The target is a bacterial toxin of the RelE/ParE family, from a type II toxin-antitoxin system. The site spans helices, strands and loops, and mixes positively charged side chains with aromatic patches.

Target sequence: MKVLWHGEARAEANAATAFYNEKQPGLAQRFLDDLEEALRRIRRHPQAYRQMDGEIRKCRVAHFPYGVIYRVRPDFIEVIAVMHLRRSPGYWEQRA

The starting binder, an antibody Fv: VH: QITLKESGPTLVKPTQTLTLTCTFSGFSLSDDDVEVSWIRQPPGKALEWLASIEDEYLKVYNPSLKSRLTVTKDTSKNQVVLTMTNMDPVDTATYYCAREIHGNLAYWGQGTLVTVSS VL: DIQMTQSPSSLSTSVGDRVTITCRASQDIDDQLAWYQQKPGKAPKLLIYDASKLQSGVASRFSGSGSGTDFTFTISSLQPEDVATYFCQQTFLAPYTFGQGTKLEIK

This is the structural model for those sequences.
């Protein structure tokens, strides 16, 4: 199943990557590896993670305080946000 | 009111496997997007994070203990279970479960002291 | 692993005094640090998250500050019920490590 990204979600992933790159050598790559693994878990089990609002779900990025906010469409997975878990949920609702 | 309670044996012999259960009240593990963590504290020593579980596909373990730990979630029983193999006297500690809210360990169980000795 | 070092390891002071406890991370963790209170025989209680944000229901005499590697926890006026061990936890990167604690006593 194909994964399609909202522009704001990709911008959030890029911002998190840049943040970790400034904090420690190699940390950005560890974040990207765990983000990709989260996307693999979503592709393998699209409906395994708890439904938040409407069809919207969250899958945690392992080891990091980030979650992938996504929705399952008939032919693809829609990544709505890459959210820091200490942010208030719902700021991304206008994207849905 | 959200509560967590640890249960299991208080005395374990060296080499045995420890199984601890965390039982939740005041919310449902099947209805909530919640991560549960296990933490231990040896007497007079620092707290040590052991593992976290969101669901059966997302578990994170302390690398120093990963080969000995298994964490599972049973939503039908509203429980999280920690299994730790090959117990040793240095594993004597109070074991806590805690619920993560927005990335913070906001709710803790009372803890259960597990003593490992012959 | 990110090591967290607290100081002092113990502190004895008087009711009404200002208490300061510090926590240092072995690497930059931004503001992603929590402070806990643990009374003897009790579970830890979250007081402060994200270095400076007060958890709901926590008294305003508790505060935190800092970013990067150096963090400070303050009790503005010590009360008798504040006798406890206090510890920090980095919430930046797993494994989410804890400081060794500061035992606070009243003279």
């Amino acid at each position: 199943m194909k994964v399609l990204w909202h522009g704001e979600a990709r911008a959030e992933a890029n911002a998190a990557t840049a943040f970790y790159n400034e904090k420690q050598p190699g940390l950005a790559q560890r974040f990207l590896d765990d983000l990709e693994e989260a996307l693999r878990r979503i592709r393998r089990h699209p409906q395994a993670y708890r439904q938040m609002d409407g069809e919207i779900r969250k899958c945690r990025v392992a080891h990091f305080p980030y979650g992938v906010i996504y929705r399952v469409r008939p032919d693809f997975i829609e990544v709505i946000a890459v959210m820091h878990l200490r942010r208030s949920p719902g700021y991304w609702e206008q994207r849905a | 009111q959200i509560t967590l309670k640890e249960s299991g044996p208080t005395l374990v012999k060296p080499t045995q496997t420890l199984t601890l259960t965390c039982t939740f009240s005041g919310f449902s593990l099947s209805d909530d997007d919640v991560e549960v963590s296990w933490i231990r504290q040896p007497p007079g020593k620092a707290l040590e994070w052991l593992a976290s579980i969101e669901d059966e596909y997302l578990k994170v373990y302390n690398p120093s203990l990963k080969s000995r730990l298994t964490v599972t979630k049973d939503t039908s029983k509203n429980q999280v279970v920690l299994t730790m193999t090959n117990m040793d006297p240095v594993d004597t500690a109070t074991y806590y479960c805690a619920r993560e809210i927005h990335g913070n360990l906001a709710y803790w169980g009372q803890g259960t002291l597990v003593t490992v000795s012959s | 692993d990110i090591q967290m070092t607290q100081s002092p390891s113990s502190l004895s002071t008087s009711v009404g005094d200002r208490v300061t406890i510090t926590c240092r991370a072995s690497q930059d963790i931004d503001d992603q640090l929590a402070w806990y209170q643990q009374k003897p025989g009790k579970a830890p209680k979250l007081l402060i998250y994200d270095a400076s944000k007060l958890q709901s229901g926590v008294a305003s005499r508790f505060s935190g500050s800092g970013s990067g590697t150096d963090f400070t926890f303050t009790i503005s006026s010590l009360q008798p019920e504040d006798v406890a061990t206090y510890f920090c936890q980095q919430t930046f990167l797993a494994p989410y490590t804890f400081g060794q604690g500061t035992k606070l006593e009243i003279k």

Numbering runs sequentially along each chain. The heavy chain meets the target around Y49, K58 and R60, while the light chain covers F19, K23, H63 and R86. Each design is made from, and compared with, the best so far, called the template. Nobody has measured binding here: structures and outcomes alike are computed predictions.

## Design 1: heavy-chain 31 and 55

The mutations are heavy-chain D31→T/D55→E. In the template, D31 hydrogen-bonds through its backbone to target R50, and D55 rests against target Y49.

With this pair, the complex is predicted to form less readily. No reliable pose emerges, so contacts cannot tell us which mutation is responsible.

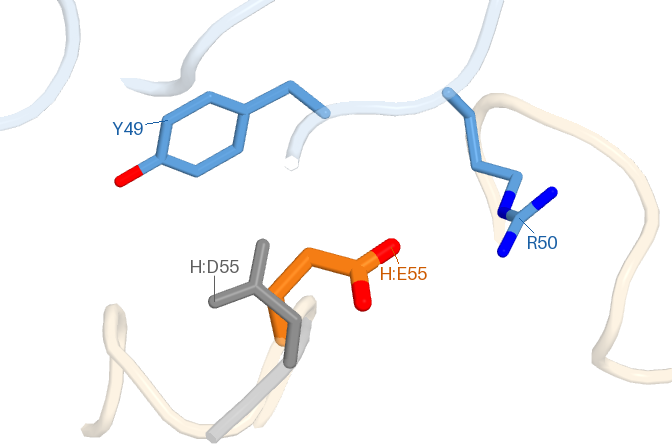
Heavy-chain D55→E, with the old side chain in gray, the new one in orange, and target Y49 and R50 in blue. Throughout, dashed lines are the polar contacts of just the one model drawn; the text follows the consensus of the predictions, so the two can differ.

## Design 2: three loops

Heavy-chain D55→N/H102→D joins light-chain D30→T/Q32→M. Heavy-chain D55 and H102 touch target Y49 and P89, respectively. Light-chain D30 lies against target F19 and pairs with K23, while light-chain Q32 hydrogen-bonds to target H84 and R86.

Against the template, this variant loses on predicted affinity. Its placement is uncertain, but removing polar partners for the target's K23 and R86 is a plausible cost.

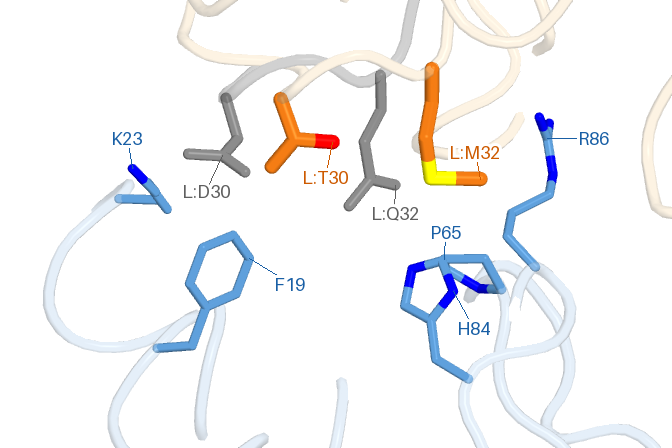
Light-chain D30→T/Q32→M near target F19, K23, H84 and R86.

## Design 3: within CDR-L3

Next comes light-chain T91→H/L93→V. T91 hydrogen-bonds to target R86 through both backbone and side chain, and L93 nestles against target L27 and F64.

The substitutions reduce modelled affinity and leave no dependable pose. Histidine may crowd the arginine, or the shorter valine may fall short of the hydrophobic patch.

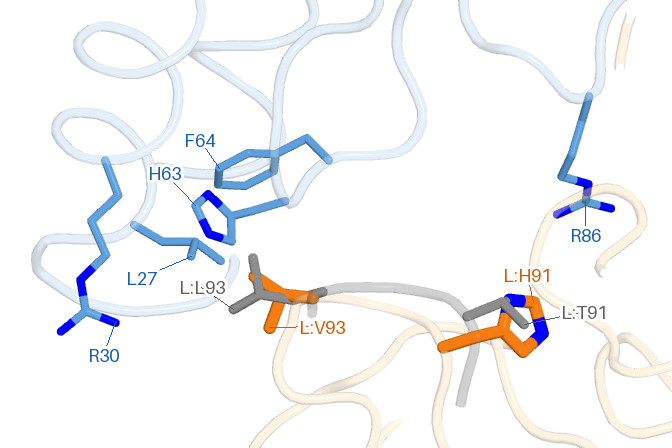
Light-chain T91→H/L93→V with target L27, F64 and R86.

## Design 4: heavy-chain 102, light-chain 27

Heavy-chain H102→Y replaces a ring that touches target P89, and light-chain Q27→S shortens a hydrogen-bond partner of target Q24.

If you make both, predicted binding stays about the same, and the template is kept. Serine preserves the hydrogen bond, and tyrosine touches target R86 as well as P89, while heavy-chain D33 loses its packing against target K58. Both replacements seem able to do the old jobs.

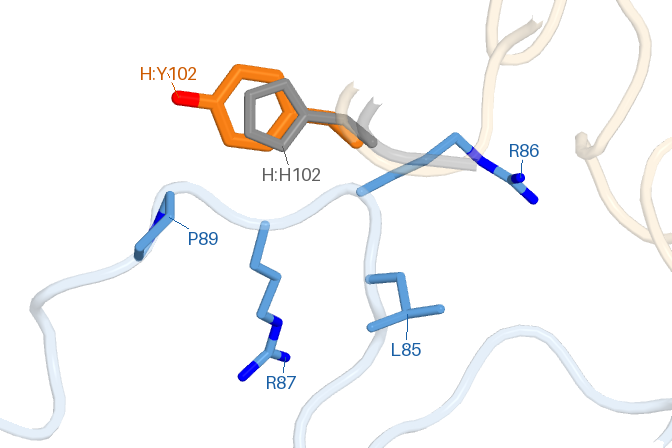
Heavy-chain H102→Y beside target L85, R86 and P89.

## Design 5: heavy-chain 102, light-chain 50

Here heavy-chain H102→F accompanies light-chain D50→L. The histidine sits on target P89, and the aspartate forms a salt bridge with target R86.

The complex is expected to form less readily. Both replacements are nonpolar, but without a trustworthy pose the cause remains open.

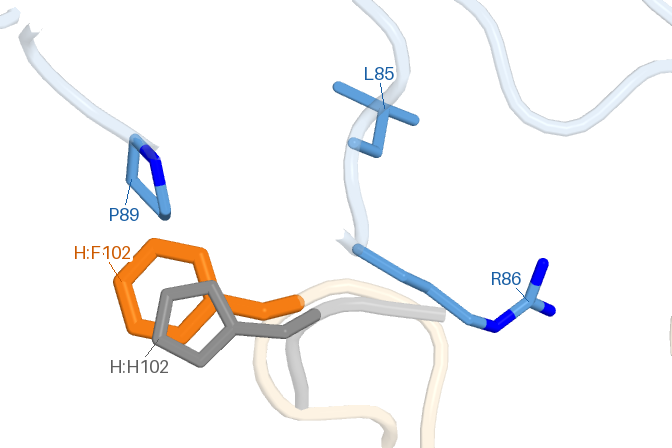
Heavy-chain H102→F beside target L85, R86 and P89.

## Design 6: heavy-chain 54, light-chain 32

Heavy-chain E54→N removes an acid that only grazes target K58 and R60. Light-chain Q32→E adds one where glutamine hydrogen-bonds to target H84 and R86.

This variant wins on predicted affinity by a wide margin and becomes the template. Light-chain E32 keeps the bond to target H84, and neighbouring light-chain D31 gains a salt bridge to target R86, although that arginine loses its bonds to the binder's backbone. Heavy-chain N54 makes little contact, while heavy-chain L58 now reaches target R41. Negative charge may be more useful near target R86, but neither mutation is tested alone.

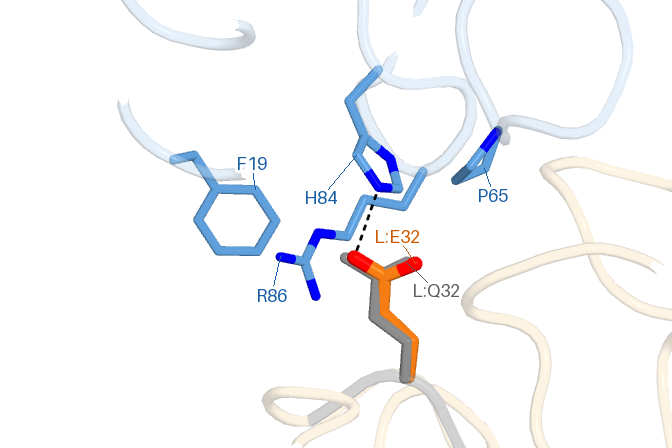
Light-chain Q32→E among target F19, P65, H84 and R86.

## Design 7: heavy-chain 31 and 57

The mutations are heavy-chain D31→T/Y57→S. The D31 backbone bonds to target R50, and the Y57 ring leans on target H45 and A48.

The pair enhances computed affinity and is carried forward. Serine hydrogen-bonds to target Y49, while threonine only brushes target R50 and Q51. Target R86 regains backbone bonds from heavy-chain G103 and light-chain T91 and meets heavy-chain N104, but loses its bridge to light-chain D31. The benefit could come from the serine's bond or from this resettling.

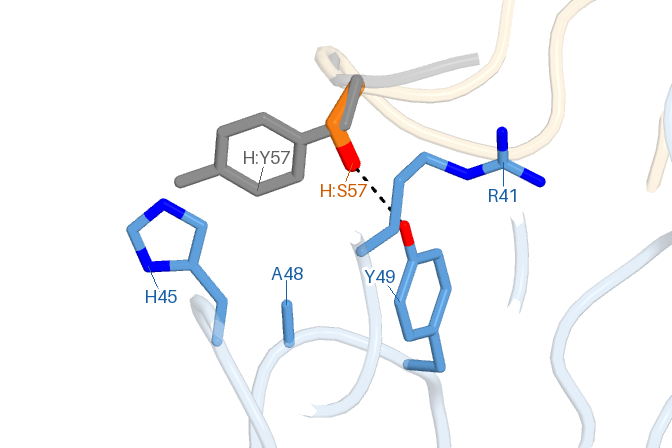
Heavy-chain Y57→S near target H45, A48 and Y49.

## Design 8: loops and framework

Heavy-chain N54→Q/S57→I comes with light-chain D30→L/Y49→F. Heavy-chain N54 grazes target Y49, to which S57 hydrogen-bonds. Light-chain D30 contacts target F19 and K23, and the light chain's own Y49, a framework residue, just reaches target R86.

If you make these mutations, predicted binding drops sharply. There is no reliable pose, though leucine cannot keep the aspartate's salt bridge to target K23, which may contribute.

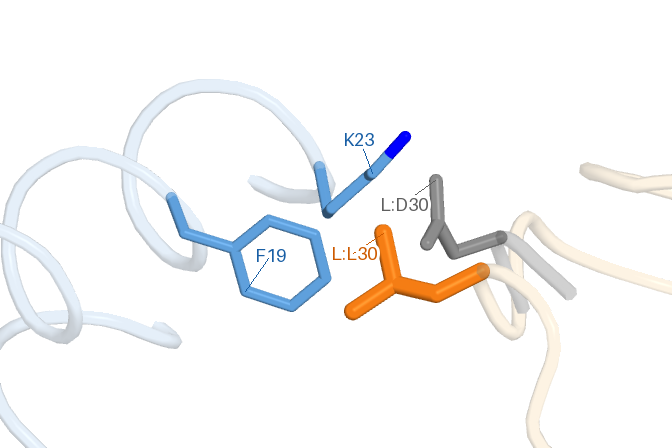
Light-chain D30→L, laid onto the template's pose, beside target F19 and K23.

## Design 9: four loops

Heavy-chain S57→Y is combined with light-chain D30→E/D50→W/A94→K. The serine bonds to target Y49. Light-chain D30 and D50 form salt bridges with target K23 and R86, respectively, and light-chain A94 holds target H63 backbone to backbone.

The complex is predicted to form more readily, making this the new template. The restored tyrosine returns to target H45 and A48, glutamate keeps the bridge to target K23, tryptophan lies against target R86, and lysine retains the backbone bond. Target R60 switches its salt bridge from heavy-chain E100 to D33.

A broad aromatic ring can pair well with arginine, which might explain why light-chain 50 accepts tryptophan here while the leucine design loses. Still, the four mutations share the credit.

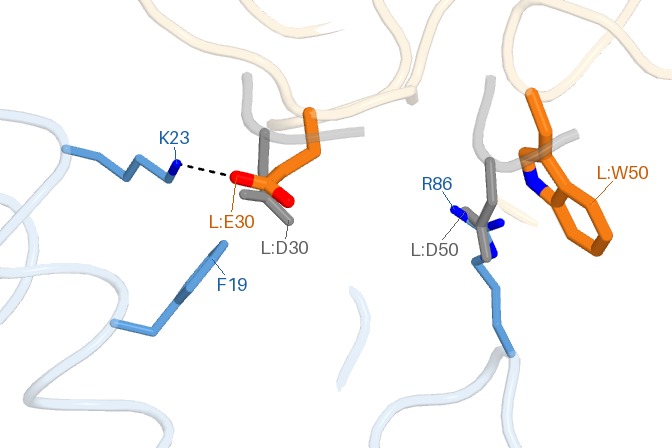
Light-chain D30→E/D50→W with target F19, K23 and R86.

## Design 10: light-chain 30 and 93

The mutations are light-chain E30→I/L93→H. E30 touches target F19 and pairs with K23, while L93 fits against target L27, H63 and F64.

Against the template, the variant loses heavily on predicted affinity. No convincing pose is found, but it probably suffers from giving up a salt bridge, putting a polar ring on a largely hydrophobic patch, or both.

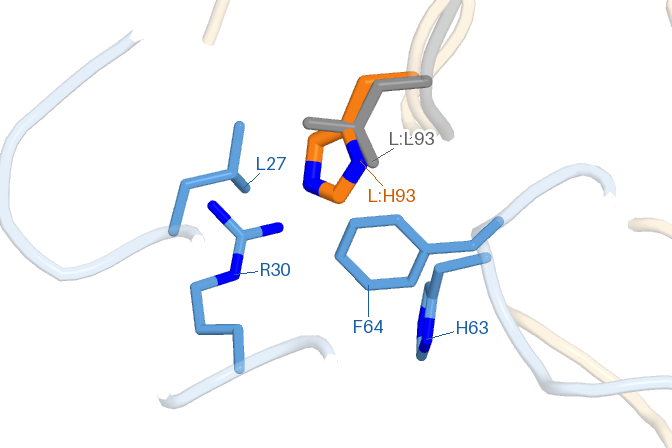
Light-chain L93→H, laid onto the template's pose, with target L27, H63 and F64.

## Design 11: around target H63

Heavy-chain V60→S alters a contact with target A62 and H63. Light-chain K94→Y replaces the backbone partner of that same histidine.

These substitutions greatly reduce modelled affinity. Serine hardly reaches target H63, and tyrosine touches it without the backbone bond. Heavy-chain D33 also loses its bridge to target R60. Shrinking one neighbour of the histidine while enlarging another may disturb the local fit.

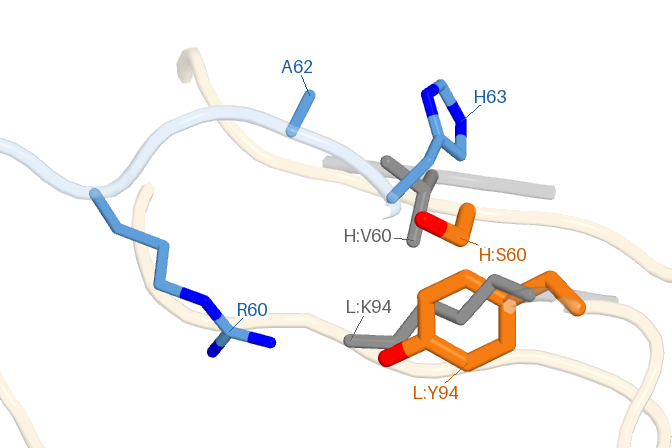
Heavy-chain V60→S and light-chain K94→Y around target R60, A62 and H63.

## Design 12: across both chains

Heavy-chain D55→N/L58→Q joins light-chain E30→T/K94→R. Heavy-chain D55 rests on target Y49, and L58 on target R41, R60 and A62. Light-chain E30 pairs with target K23, and K94 holds target H63.

If you make all four, expected binding goes far down. Threonine touches target F19 but lets go of K23, glutamine leaves target R41 and A62, and asparagine makes only glancing contacts. The new arginine keeps the backbone bond and adds a hydrogen bond to target A62, but sits close to target R60. Lost salt bridges and like-charge repulsion probably outweigh that addition.

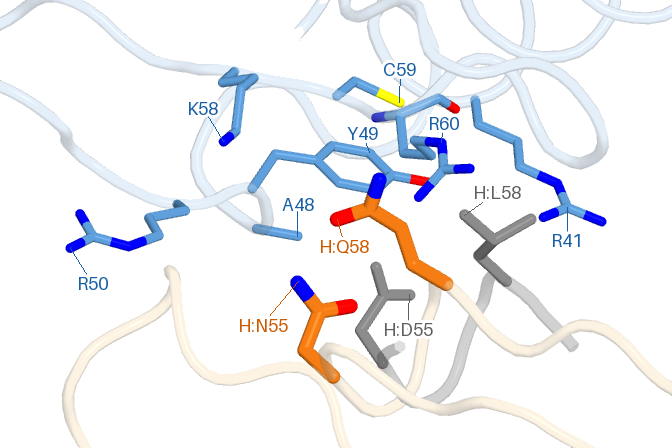
Heavy-chain D55→N/L58→Q near target R41, Y49 and R60.

## Design 13: aspartate to glutamine

Heavy-chain D33→Q and light-chain D28→Q each exchange an acid for an amide. D33 forms salt bridges with target K58 and R60, and D28 with target K23.

The complex is predicted to form less readily. Heavy-chain Q33 still hydrogen-bonds to both partners, while light-chain Q28 scarcely meets target K23. Neutral side chains appear to be an incomplete substitute for charge pairing on this basic surface.

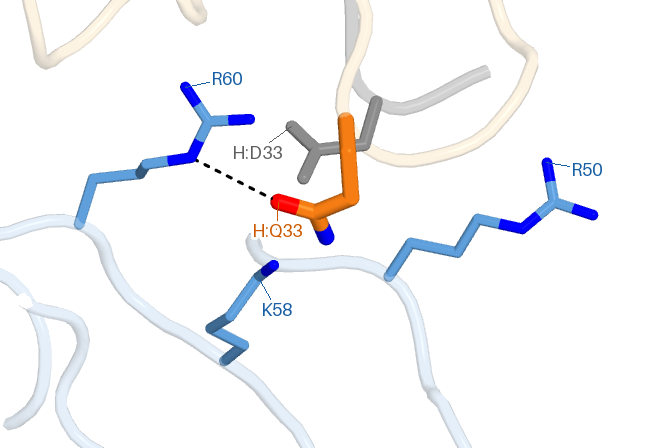
Heavy-chain D33→Q with target R50, K58 and R60.

## Design 14: phenylalanine and isoleucines

Heavy-chain Y57→F/L58→I/H102→I accompanies light-chain D31→I. Heavy-chain Y57 touches target H45 and A48, L58 touches target R41, R60 and A62, and H102 touches target L85 and R86. Light-chain D31 bridges to target R86 in this template.

The variant loses badly on computed affinity. Heavy-chain I58 keeps its partners, but F57 finds no stable contact and I102 retains only target L85. Light-chain I31 touches target R86 with no charge to offer. Weaker support for that arginine and the missing tyrosine hydroxyl are both possible causes.

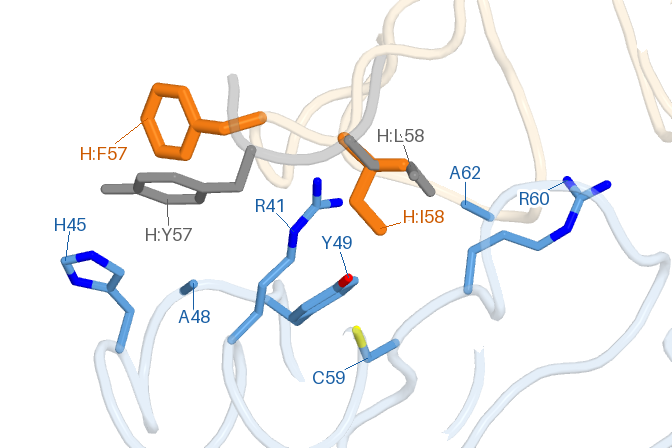
Heavy-chain Y57→F/L58→I among target R41, H45, A48, R60 and A62.

## Design 15: heavy-chain 55, light-chain 30

Heavy-chain D55→M changes the residue against target Y49, and light-chain E30→I changes the one against target F19 and K23.

The substitutions strongly reduce predicted affinity, and the pose is unresolved. Stripping two acids from a binder that faces a positive surface is a likely reason.

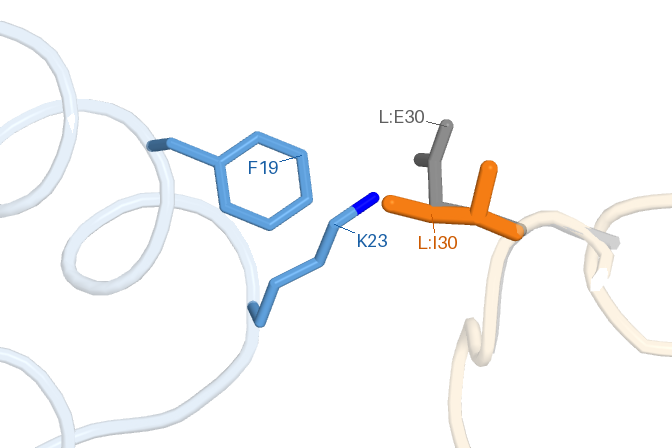
Light-chain E30→I, laid onto the template's pose, beside target F19 and K23.

## Design 16: two tryptophans

The mutations are heavy-chain E35→W/H102→W. E35 forms a salt bridge with target R60, and H102 lies against target L85 and R86.

If you make this pair, modelled binding falls steeply. With no credible pose, the lost salt bridge and the added bulk remain only suspects.

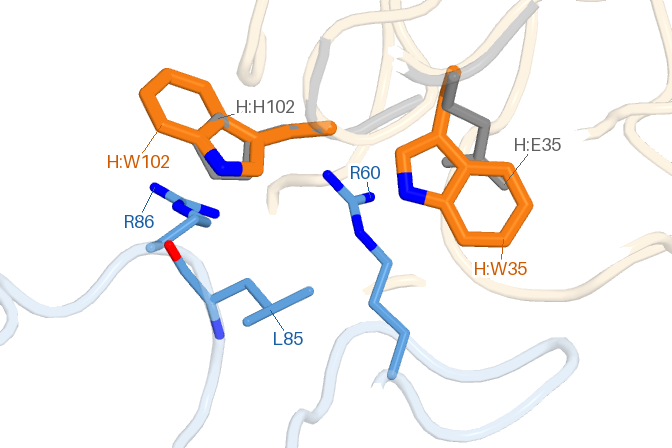
Heavy-chain E35→W/H102→W, laid onto the template's pose, with target R60, L85 and R86.

## What the predictions favor

Design 9 is the best overall, with a confidently modelled interface and far better predicted binding than the start. It carries heavy-chain D31→T/E54→N and light-chain D30→E/Q32→E/D50→W/A94→K.

Its sequence: VH: QITLKESGPTLVKPTQTLTLTCTFSGFSLSTDDVEVSWIRQPPGKALEWLASINDEYLKVYNPSLKSRLTVTKDTSKNQVVLTMTNMDPVDTATYYCAREIHGNLAYWGQGTLVTVSS VL: DIQMTQSPSSLSTSVGDRVTITCRASQDIEDELAWYQQKPGKAPKLLIYWASKLQSGVASRFSGSGSGTDFTFTISSLQPEDVATYFCQQTFLKPYTFGQGTKLEIK

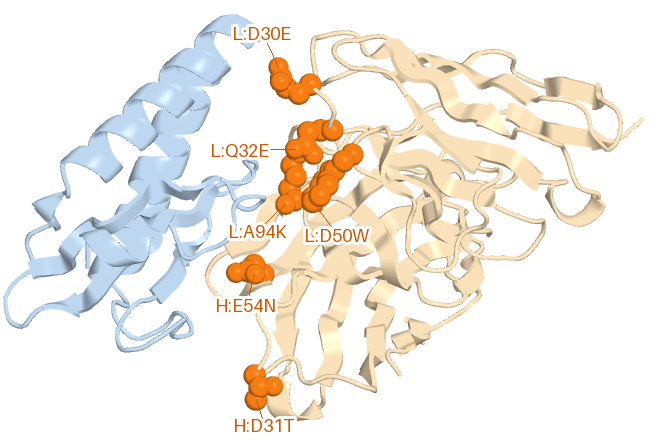
The whole final complex, with the target in pale blue, the binder in pale orange, and side chains that differ from the start as orange spheres.

Above all, the predictions favor acids placed directly against the target's basic residues: light-chain 28 and 30 for target K23, light-chain 31 and 32 for target R86, and heavy-chain 33 and 35 for the target's K58 and R60 patch. Either aspartate or glutamate serves at light-chain 30, whereas every design with a neutral residue there loses.

Around those charges, they favor well-fitted aromatic and hydrophobic side chains. Light-chain F92 covers target F19 and Y20, light-chain L93 meets target L27 and F64, and light-chain W50 flanks target R86. Heavy-chain L58 and V60 sit around target A62, and light-chain 94, as alanine or lysine, keeps its backbone bond to target H63.

The changes to avoid are neutralizing those acids, making the hydrophobic contacts smaller or polar, replacing heavy-chain D55, and bringing positive charge close to target R60. Because every design changes several residues, these patterns are firmer than the verdict on any single mutation.